Engineer: The target is the nucleoid-associated protein SYO3AOP1_1366 from Sulfurihydrogenibium sp.: MFNFGNLAELMKQAQSIKENVEKAKEELKNEKIVVEVGGGMVKVVSDGLGTVLDLEIDKSLLNENEYPVLKDLLIAAINEVSERSKEVVADKISQATGLPMNMSKFGGMF

The starting design is a 63-residue minibinder: MSAEEEYEKLRKNLIRALKEFKEYVRENPDEENAEEEYEKAKKMIIEFLRYLRKVIEEVQERL

Here is the predicted structure of the unmutated complex.
Amino acid sequence: MFNFGNLAELMKQAQSIKENVEKAKEELKNEKIVVEVGGGMVKVVSDGLGTVLDLEIDKSLLNENEYPVLKDLLIAAINEVSERSKEVVADKISQATGLPMNMSKFGGMF
Amino acid sequence: MSAEEEYEKLRKNLIRALKEFKEYVRENPDEENAEEEYEKAKKMIIEFLRYLRKVIEEVQERL
Repeated sequence: MFNFGNLAELMKQAQSIKENVEKAKEELKNEKIVVEVGGGMVKVVSDGLGTVLDLEIDKSLLNENEYPVLKDLLIAAINEVSERSKEVVADKISQATGLPMNMSKFGGMF
Repeated sequence: MSAEEEYEKLRKNLIRALKEFKEYVRENPDEENAEEEYEKAKKMIIEFLRYLRKVIEEVQERL
């Protein structure tokens, strides 16, 4: 009489989504984002969540005359890491849930 | 379709399925465990929808 199959299938999907999301969160902690700016003179490495793990600065920037360039490159690298982390997180969770996390935020610009 | 729109579509589908299950339980009062199974499904669906809403909100806060 009543068809339980549809509800049972939906509940199975729900559990799978929860498992996929938790797995995605773990994978994000182990993922690496590498950003190079200034032709590689500044390099930042972060995990998928945007936590900075390493910073490399070309020695040619370590003097008074190059201080303004170093400052600009650091700002650029930090901002790029932040943007790539947002993209990586949204993509990973979108894959885990099937929900379009990136598209709704940017209105189809992507 | 946005994540919010897809979430609402899913929520409505799940709630409709629960209503159909509740009607089945009401029409079959002698069926053993039907009400208990309904309450289990309802609890799981409510918990899942809260979890998914939280996930959506956490991603949106990053963006």

How does it sit?

Analyst: The structures and binding outcomes here are all computational estimates, and none has been measured. The binder has two helices. The first covers target F2, F4, L7 and L10 and also meets L99 and P100. The second runs along the target helix from M11 to E22, and its far end rests against a mostly hydrophobic target surface between K86 and M101.

Engineer: What does the binder swap Y51L do?

Analyst: Y51, in the second helix, lies against target K18 and V21 and hydrogen-bonds to E22. The swap is predicted to be severely damaging. No reliable bound arrangement emerges, possibly because leucine cannot replace the ring's reach and flat face. The starting design remains the current lead.

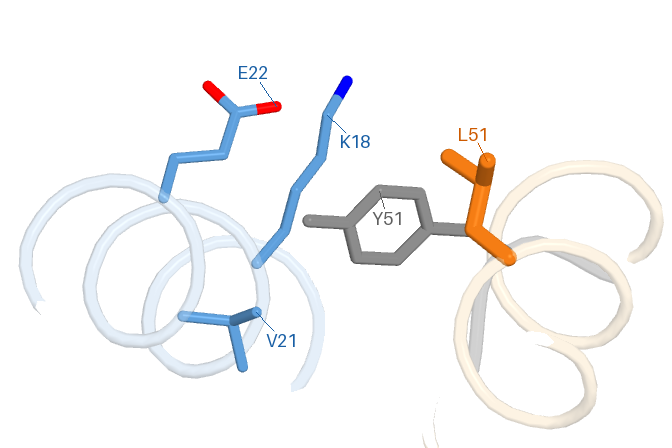
Y51L is shown with the old side chain in gray, the new one in orange, and target K18, V21 and E22 in blue. Here and below, any dashes link polar atoms that lie close in one sampled model; a bond that most other predictions lack is treated as absent in the text.

Engineer: And S2T/F21L/E35K/L63Q?

Analyst: F21, in the first helix, contacts target F2, F4 and L7. At the binder's ends, S2 grazes target P100 and L63 meets target K86, while E35 has no lasting partner. The set is predicted to be tolerated, with no gain, and is not kept. L21 reaches the same three residues, suggesting that a ring is unnecessary there, and Q63 only brushes target K86 and A90.

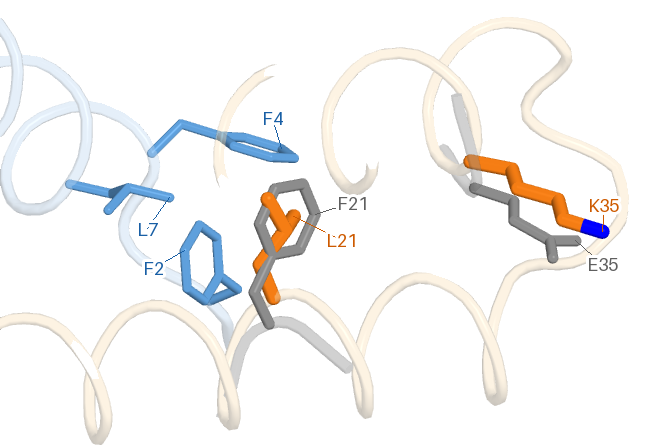
F21L and E35K are shown with target F2, F4 and L7.

Engineer: What about F21A alone?

Analyst: This removes the ring that meets target F2, F4 and L7. It is predicted to boost binding and becomes the current lead. A21 keeps only target F4, but binder L18, Y38 and M44 pick up target L7, F4 and Q15, respectively. A much smaller side chain may let the target settle against more of the binder.

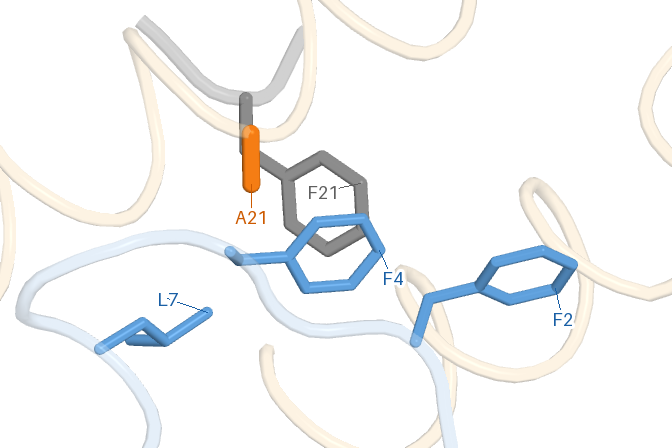
F21A is shown with target F2, F4 and L7.

Engineer: How does E6A/R62P fare?

Analyst: E6 touches target P100. R62, late in the second helix, leans on target V89 and hydrogen-bonds to the backbone of target L49. The pair is computed to be unfavorable and is dropped. A6 keeps its contact, but P62 merely skims target K86, and binder M44 and L52 lose target Q15 and T97. Proline cannot donate that hydrogen bond and may fray the helix, though its effect is not isolated.

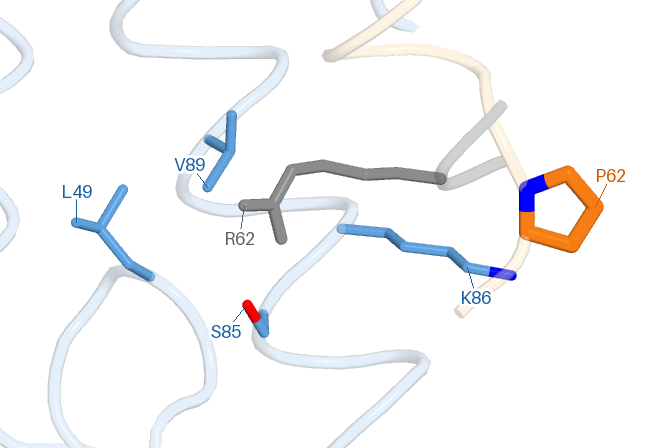
R62P is shown with target L49, S85, K86 and V89.

Engineer: What happens with A21F/F48Y?

Analyst: A21 touches target F4, and F48, midway along the second helix, sits on target A14 and I17. This candidate scores far below the current lead and cannot be placed with confidence. It undoes the helpful alanine swap and may also push a hydroxyl into a nonpolar patch, so both changes could contribute.

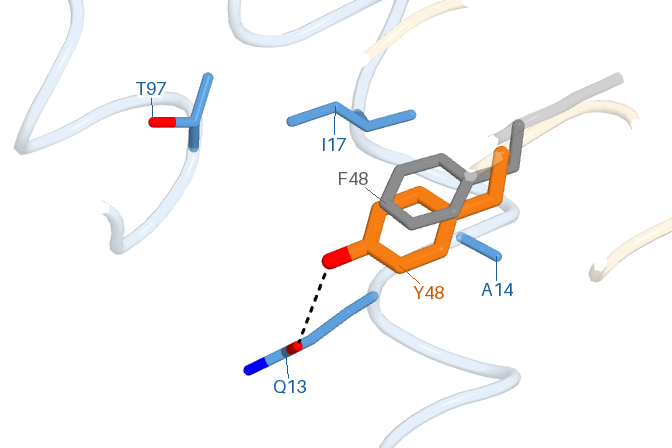
F48Y is shown with target Q13, A14, I17 and T97.

Engineer: And E47D/L63Q?

Analyst: E47, in the second helix, makes no persistent contact, and the terminal L63 rests on target K86. The pair is predicted to be advantageous, so both swaps carry forward. D47 still has no regular partner and Q63 only grazes K86, so the contacts do not explain the gain.

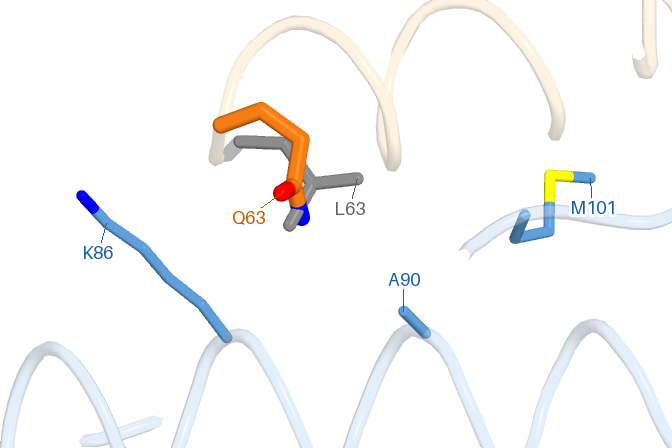
L63Q is shown with target K86, A90 and M101.

Engineer: What comes of M44I/Y51V?

Analyst: M44 lies against target M11, while Y51 engages target K18, V21 and E22. The combination is predicted to diminish binding and is set aside. I44 reaches target M11 and Q15, and binder D47 gains a salt bridge to target K18. However, V51 retains only K18, and binder V55 shifts from target V21 to I93. Losing the ring is again a plausible cause.

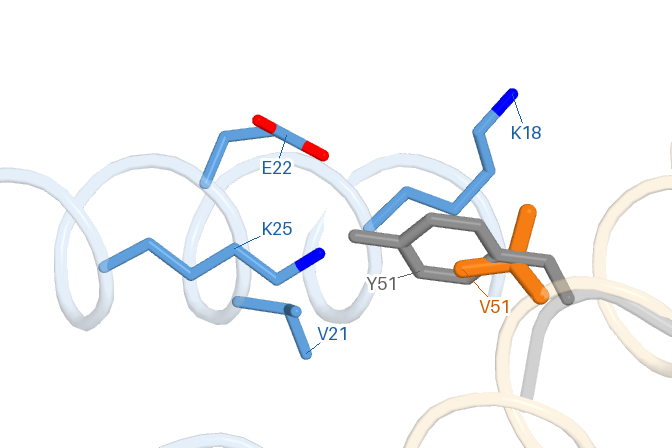
Y51V is shown with target K18, V21, E22 and K25.

Engineer: What does S2T do by itself?

Analyst: S2 sits just ahead of the first helix, in faint contact with target P100. The candidate scores level with the current lead, which stays. T2 touches P100 just as lightly, so its extra methyl seems to add little.

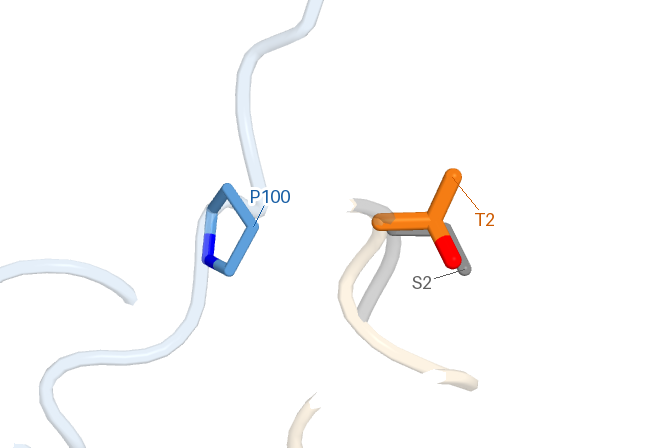
S2T is shown with target P100.

Engineer: How about E37L/A41L?

Analyst: Both lie early in the second helix, E37 against target F2 and F4, and A41 against target M11. The pair is computed to be strongly unfavorable and is discarded. With no dependable complex, the cause is uncertain. Leucine may be too bulky for the space alanine occupies beside M11.

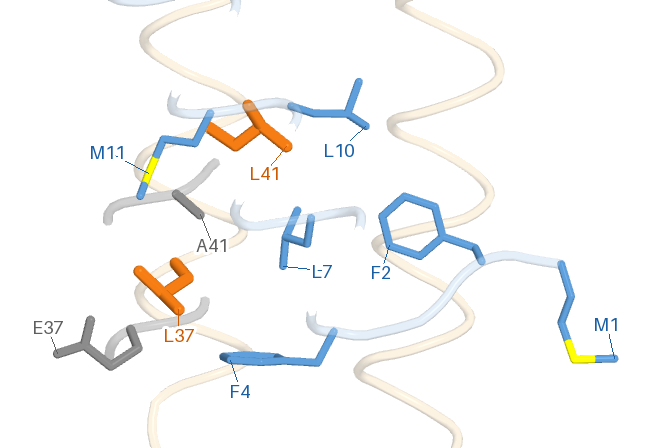
A41L and E37L are shown with target M1, F2, F4, L7, L10 and M11.

Engineer: And Y51Q/E58D?

Analyst: Y51 spans target K18, V21 and E22, and E58, two turns along, brushes target K25. This candidate scores far below the current lead, and its position on the target is unresolved. Glutamine can form hydrogen bonds but offers no aromatic surface, which fits the earlier results at position 51. The shorter D58 could also play a part.

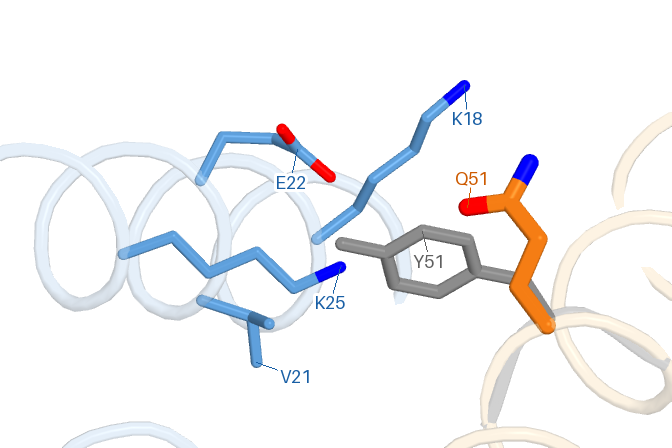
Y51Q is laid onto the earlier design's pose, with target K18, V21, E22 and K25.

Engineer: What about R62F?

Analyst: R62 bonds to the backbone of target L49 and contacts target V89. The swap is predicted to be tolerated but brings no clear gain, so the current lead is unchanged. F62 spreads over target L49, S85, K86 and V89, while binder V59 loses target A90. Broader packing may roughly repay the missing hydrogen bond.

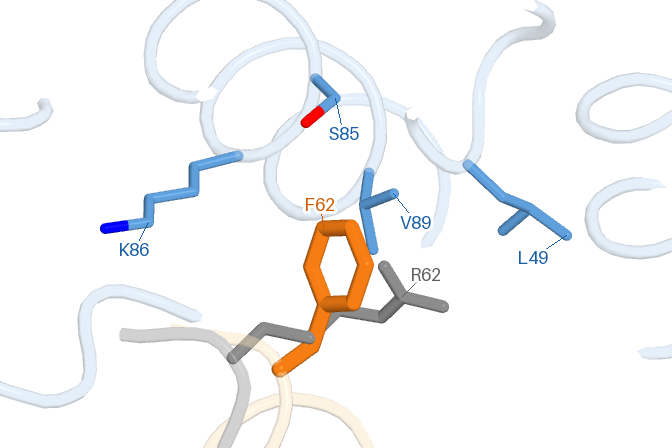
R62F is shown with target L49, S85, K86 and V89.

Engineer: How does E6S/N13W/E37I/V59I compare?

Analyst: In the first helix, E6 meets target P100 and N13 skims target L10. In the second, E37 contacts target F2 and F4, and V59 nestles among target A90, I93 and M101. The set is predicted to be highly damaging and is not kept. It yields no trustworthy binding mode. Crowding by W13 or I59 is conceivable, but the four swaps cannot be separated.

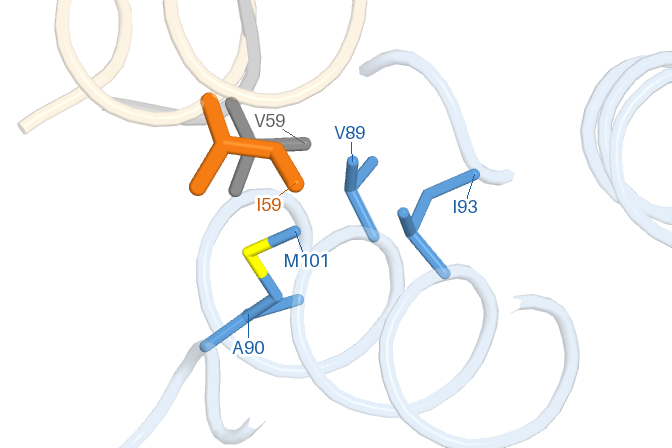
V59I is laid onto the earlier design's pose, with target V89, A90, I93 and M101.

Engineer: And Y24E?

Analyst: Y24, late in the first helix, rests on target F4. The swap is computed to be neutral and is not adopted. E24 contacts target F2 instead, while binder E37 loses it. This end of the target may be adaptable enough to accept either side chain.

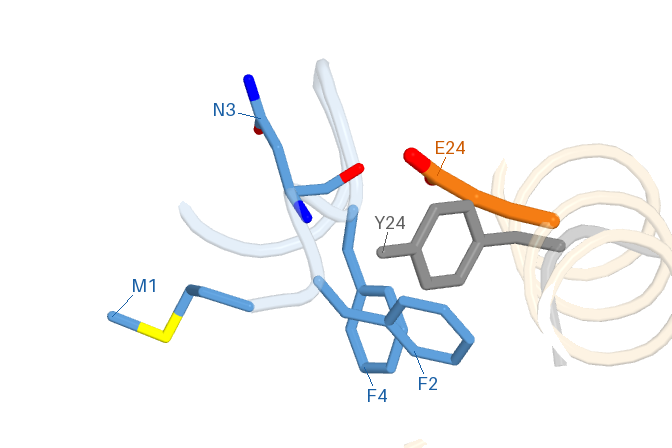
Y24E is shown with target M1, F2, N3 and F4.

Engineer: What follows from A3V/K40E/L52A/R62I?

Analyst: A3 touches target M101, K40 has no stable partner, L52 sits against target T97 and L99, and R62 engages target L49 and V89. The candidate is predicted to diminish binding sharply, so the current lead stands. V3 keeps its contact and E40 gains none, but A52 no longer holds the target and I62 only skims its patch. Weakening both sites on the second helix probably accounts for much of the loss.

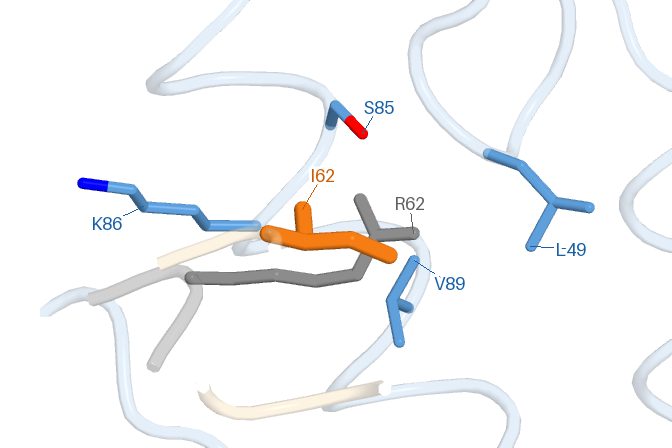
R62I is shown with target L49, S85, K86 and V89.

Engineer: What about L14N/E37L/K43P/R62F?

Analyst: L14, in the first helix, meets target L10. E37 contacts target F2 and F4, K43 has no regular partner, and R62 engages target L49 and V89. This candidate scores above the current lead and replaces it.

N14 keeps target L10, and F62 covers target L49, S85, K86 and V89. L37 lies across target F4, L7 and M11, a nonpolar surface well suited to leucine. Nearby, binder A34, K40 and A41 gain target F4, M11 and L7, respectively, while binder A17 and L18 release L7. P43 makes no lasting contact, though a proline could bend the second helix. Since R62F alone is neutral, the other swaps probably contribute, but none can be singled out. The result also points to A41L as the likelier problem in E37L/A41L.

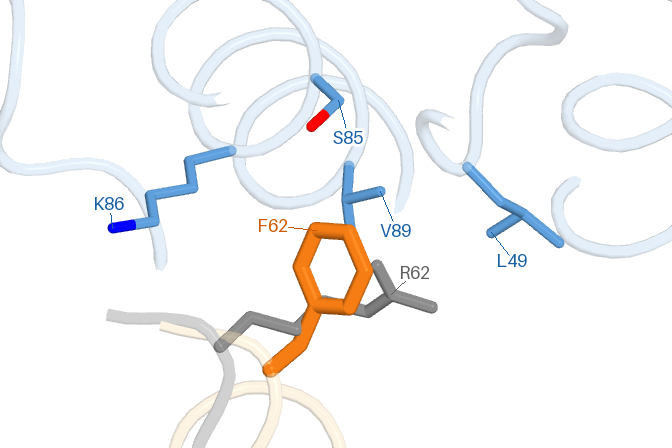
R62F is shown in this candidate with target L49, S85, K86 and V89.

Engineer: How does Y24K/V59A do?

Analyst: Y24 now contacts target F2 and F4, and V59 contacts target I93 and M101. The pair is computed to be very unfavorable and is dropped. No convincing complex forms in the prediction. Because position 24 accepts glutamate in an earlier candidate, lost hydrophobic bulk at 59 is a reasonable suspect, although lysine may behave differently.

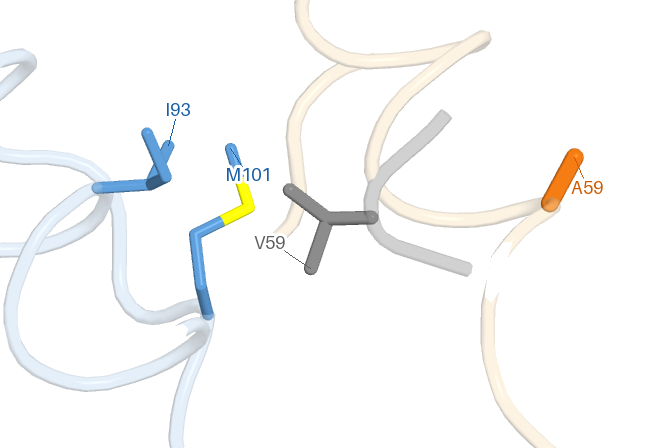
V59A is laid onto the earlier design's pose, with target I93 and M101.

Engineer: And Y51F?

Analyst: Y51 still lies over target K18 and V21 and hydrogen-bonds to E22. Removing its hydroxyl is predicted to be tolerated, without benefit, so tyrosine stays. F51 keeps K18 and V21 but loses the bond, and binder V55 slips off target V21. Set beside leucine, valine and glutamine, this suggests that the ring matters more than the hydrogen bond.

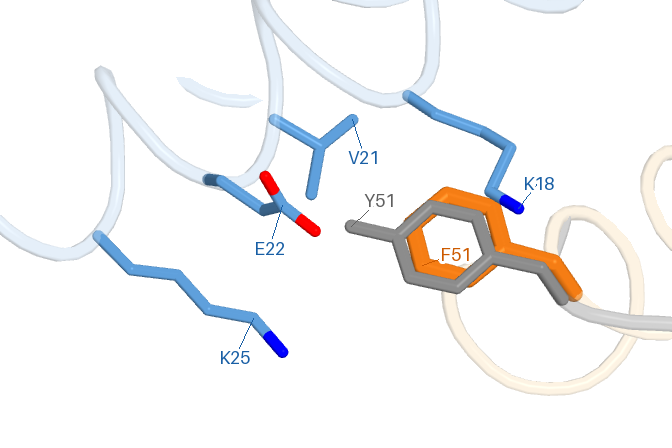
Y51F is shown with target K18, V21, E22 and K25.

Engineer: Which design is best overall?

Analyst: It combines F21A, E47D/L63Q and L14N/E37L/K43P/R62F, scores far above the start and has a confidently predicted interface. Its sequence is: MSAEEEYEKLRKNNIRALKEAKEYVRENPDEENAEELYEKAKPMIIDFLRYLRKVIEEVQEFQ

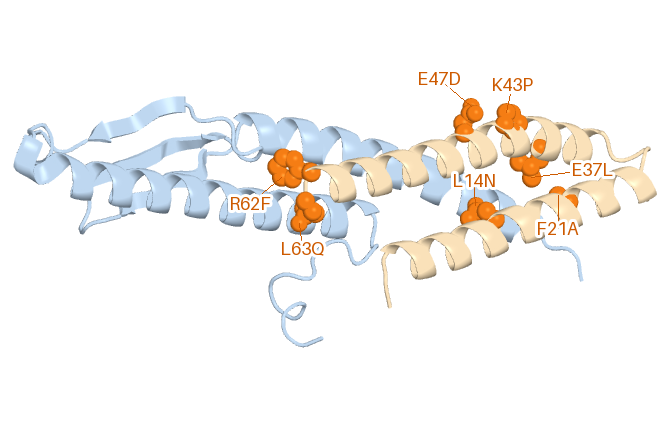
The final complex shows the target in pale blue and the binder in pale orange, with side chains that differ from the start as orange spheres.

Engineer: What does this target want from a binder?

Analyst: The predictions favor a long, mostly nonpolar face on the binder's second helix. The clearest preferences are an aromatic ring at binder position 51, over target K18 and V21, and a small residue at position 21 in the first helix, near target F2 and F4.

Evidence from combined swaps is less certain. It favors leucine at 37 and alanine at 41 against target L7 and M11, phenylalanine at 48 against target A14 and I17, leucine at 52 against target T97 and L99, and valine at 59 against target I93 and M101. Position 62 accepts either arginine or phenylalanine beside target L49 and V89, and positions 2 and 24 allow some variation.

The predictions argue against removing the ring at 51 and, more tentatively, against enlarging 41, adding a hydroxyl at 48, trimming 52 or 59 to alanine, or placing proline at 62.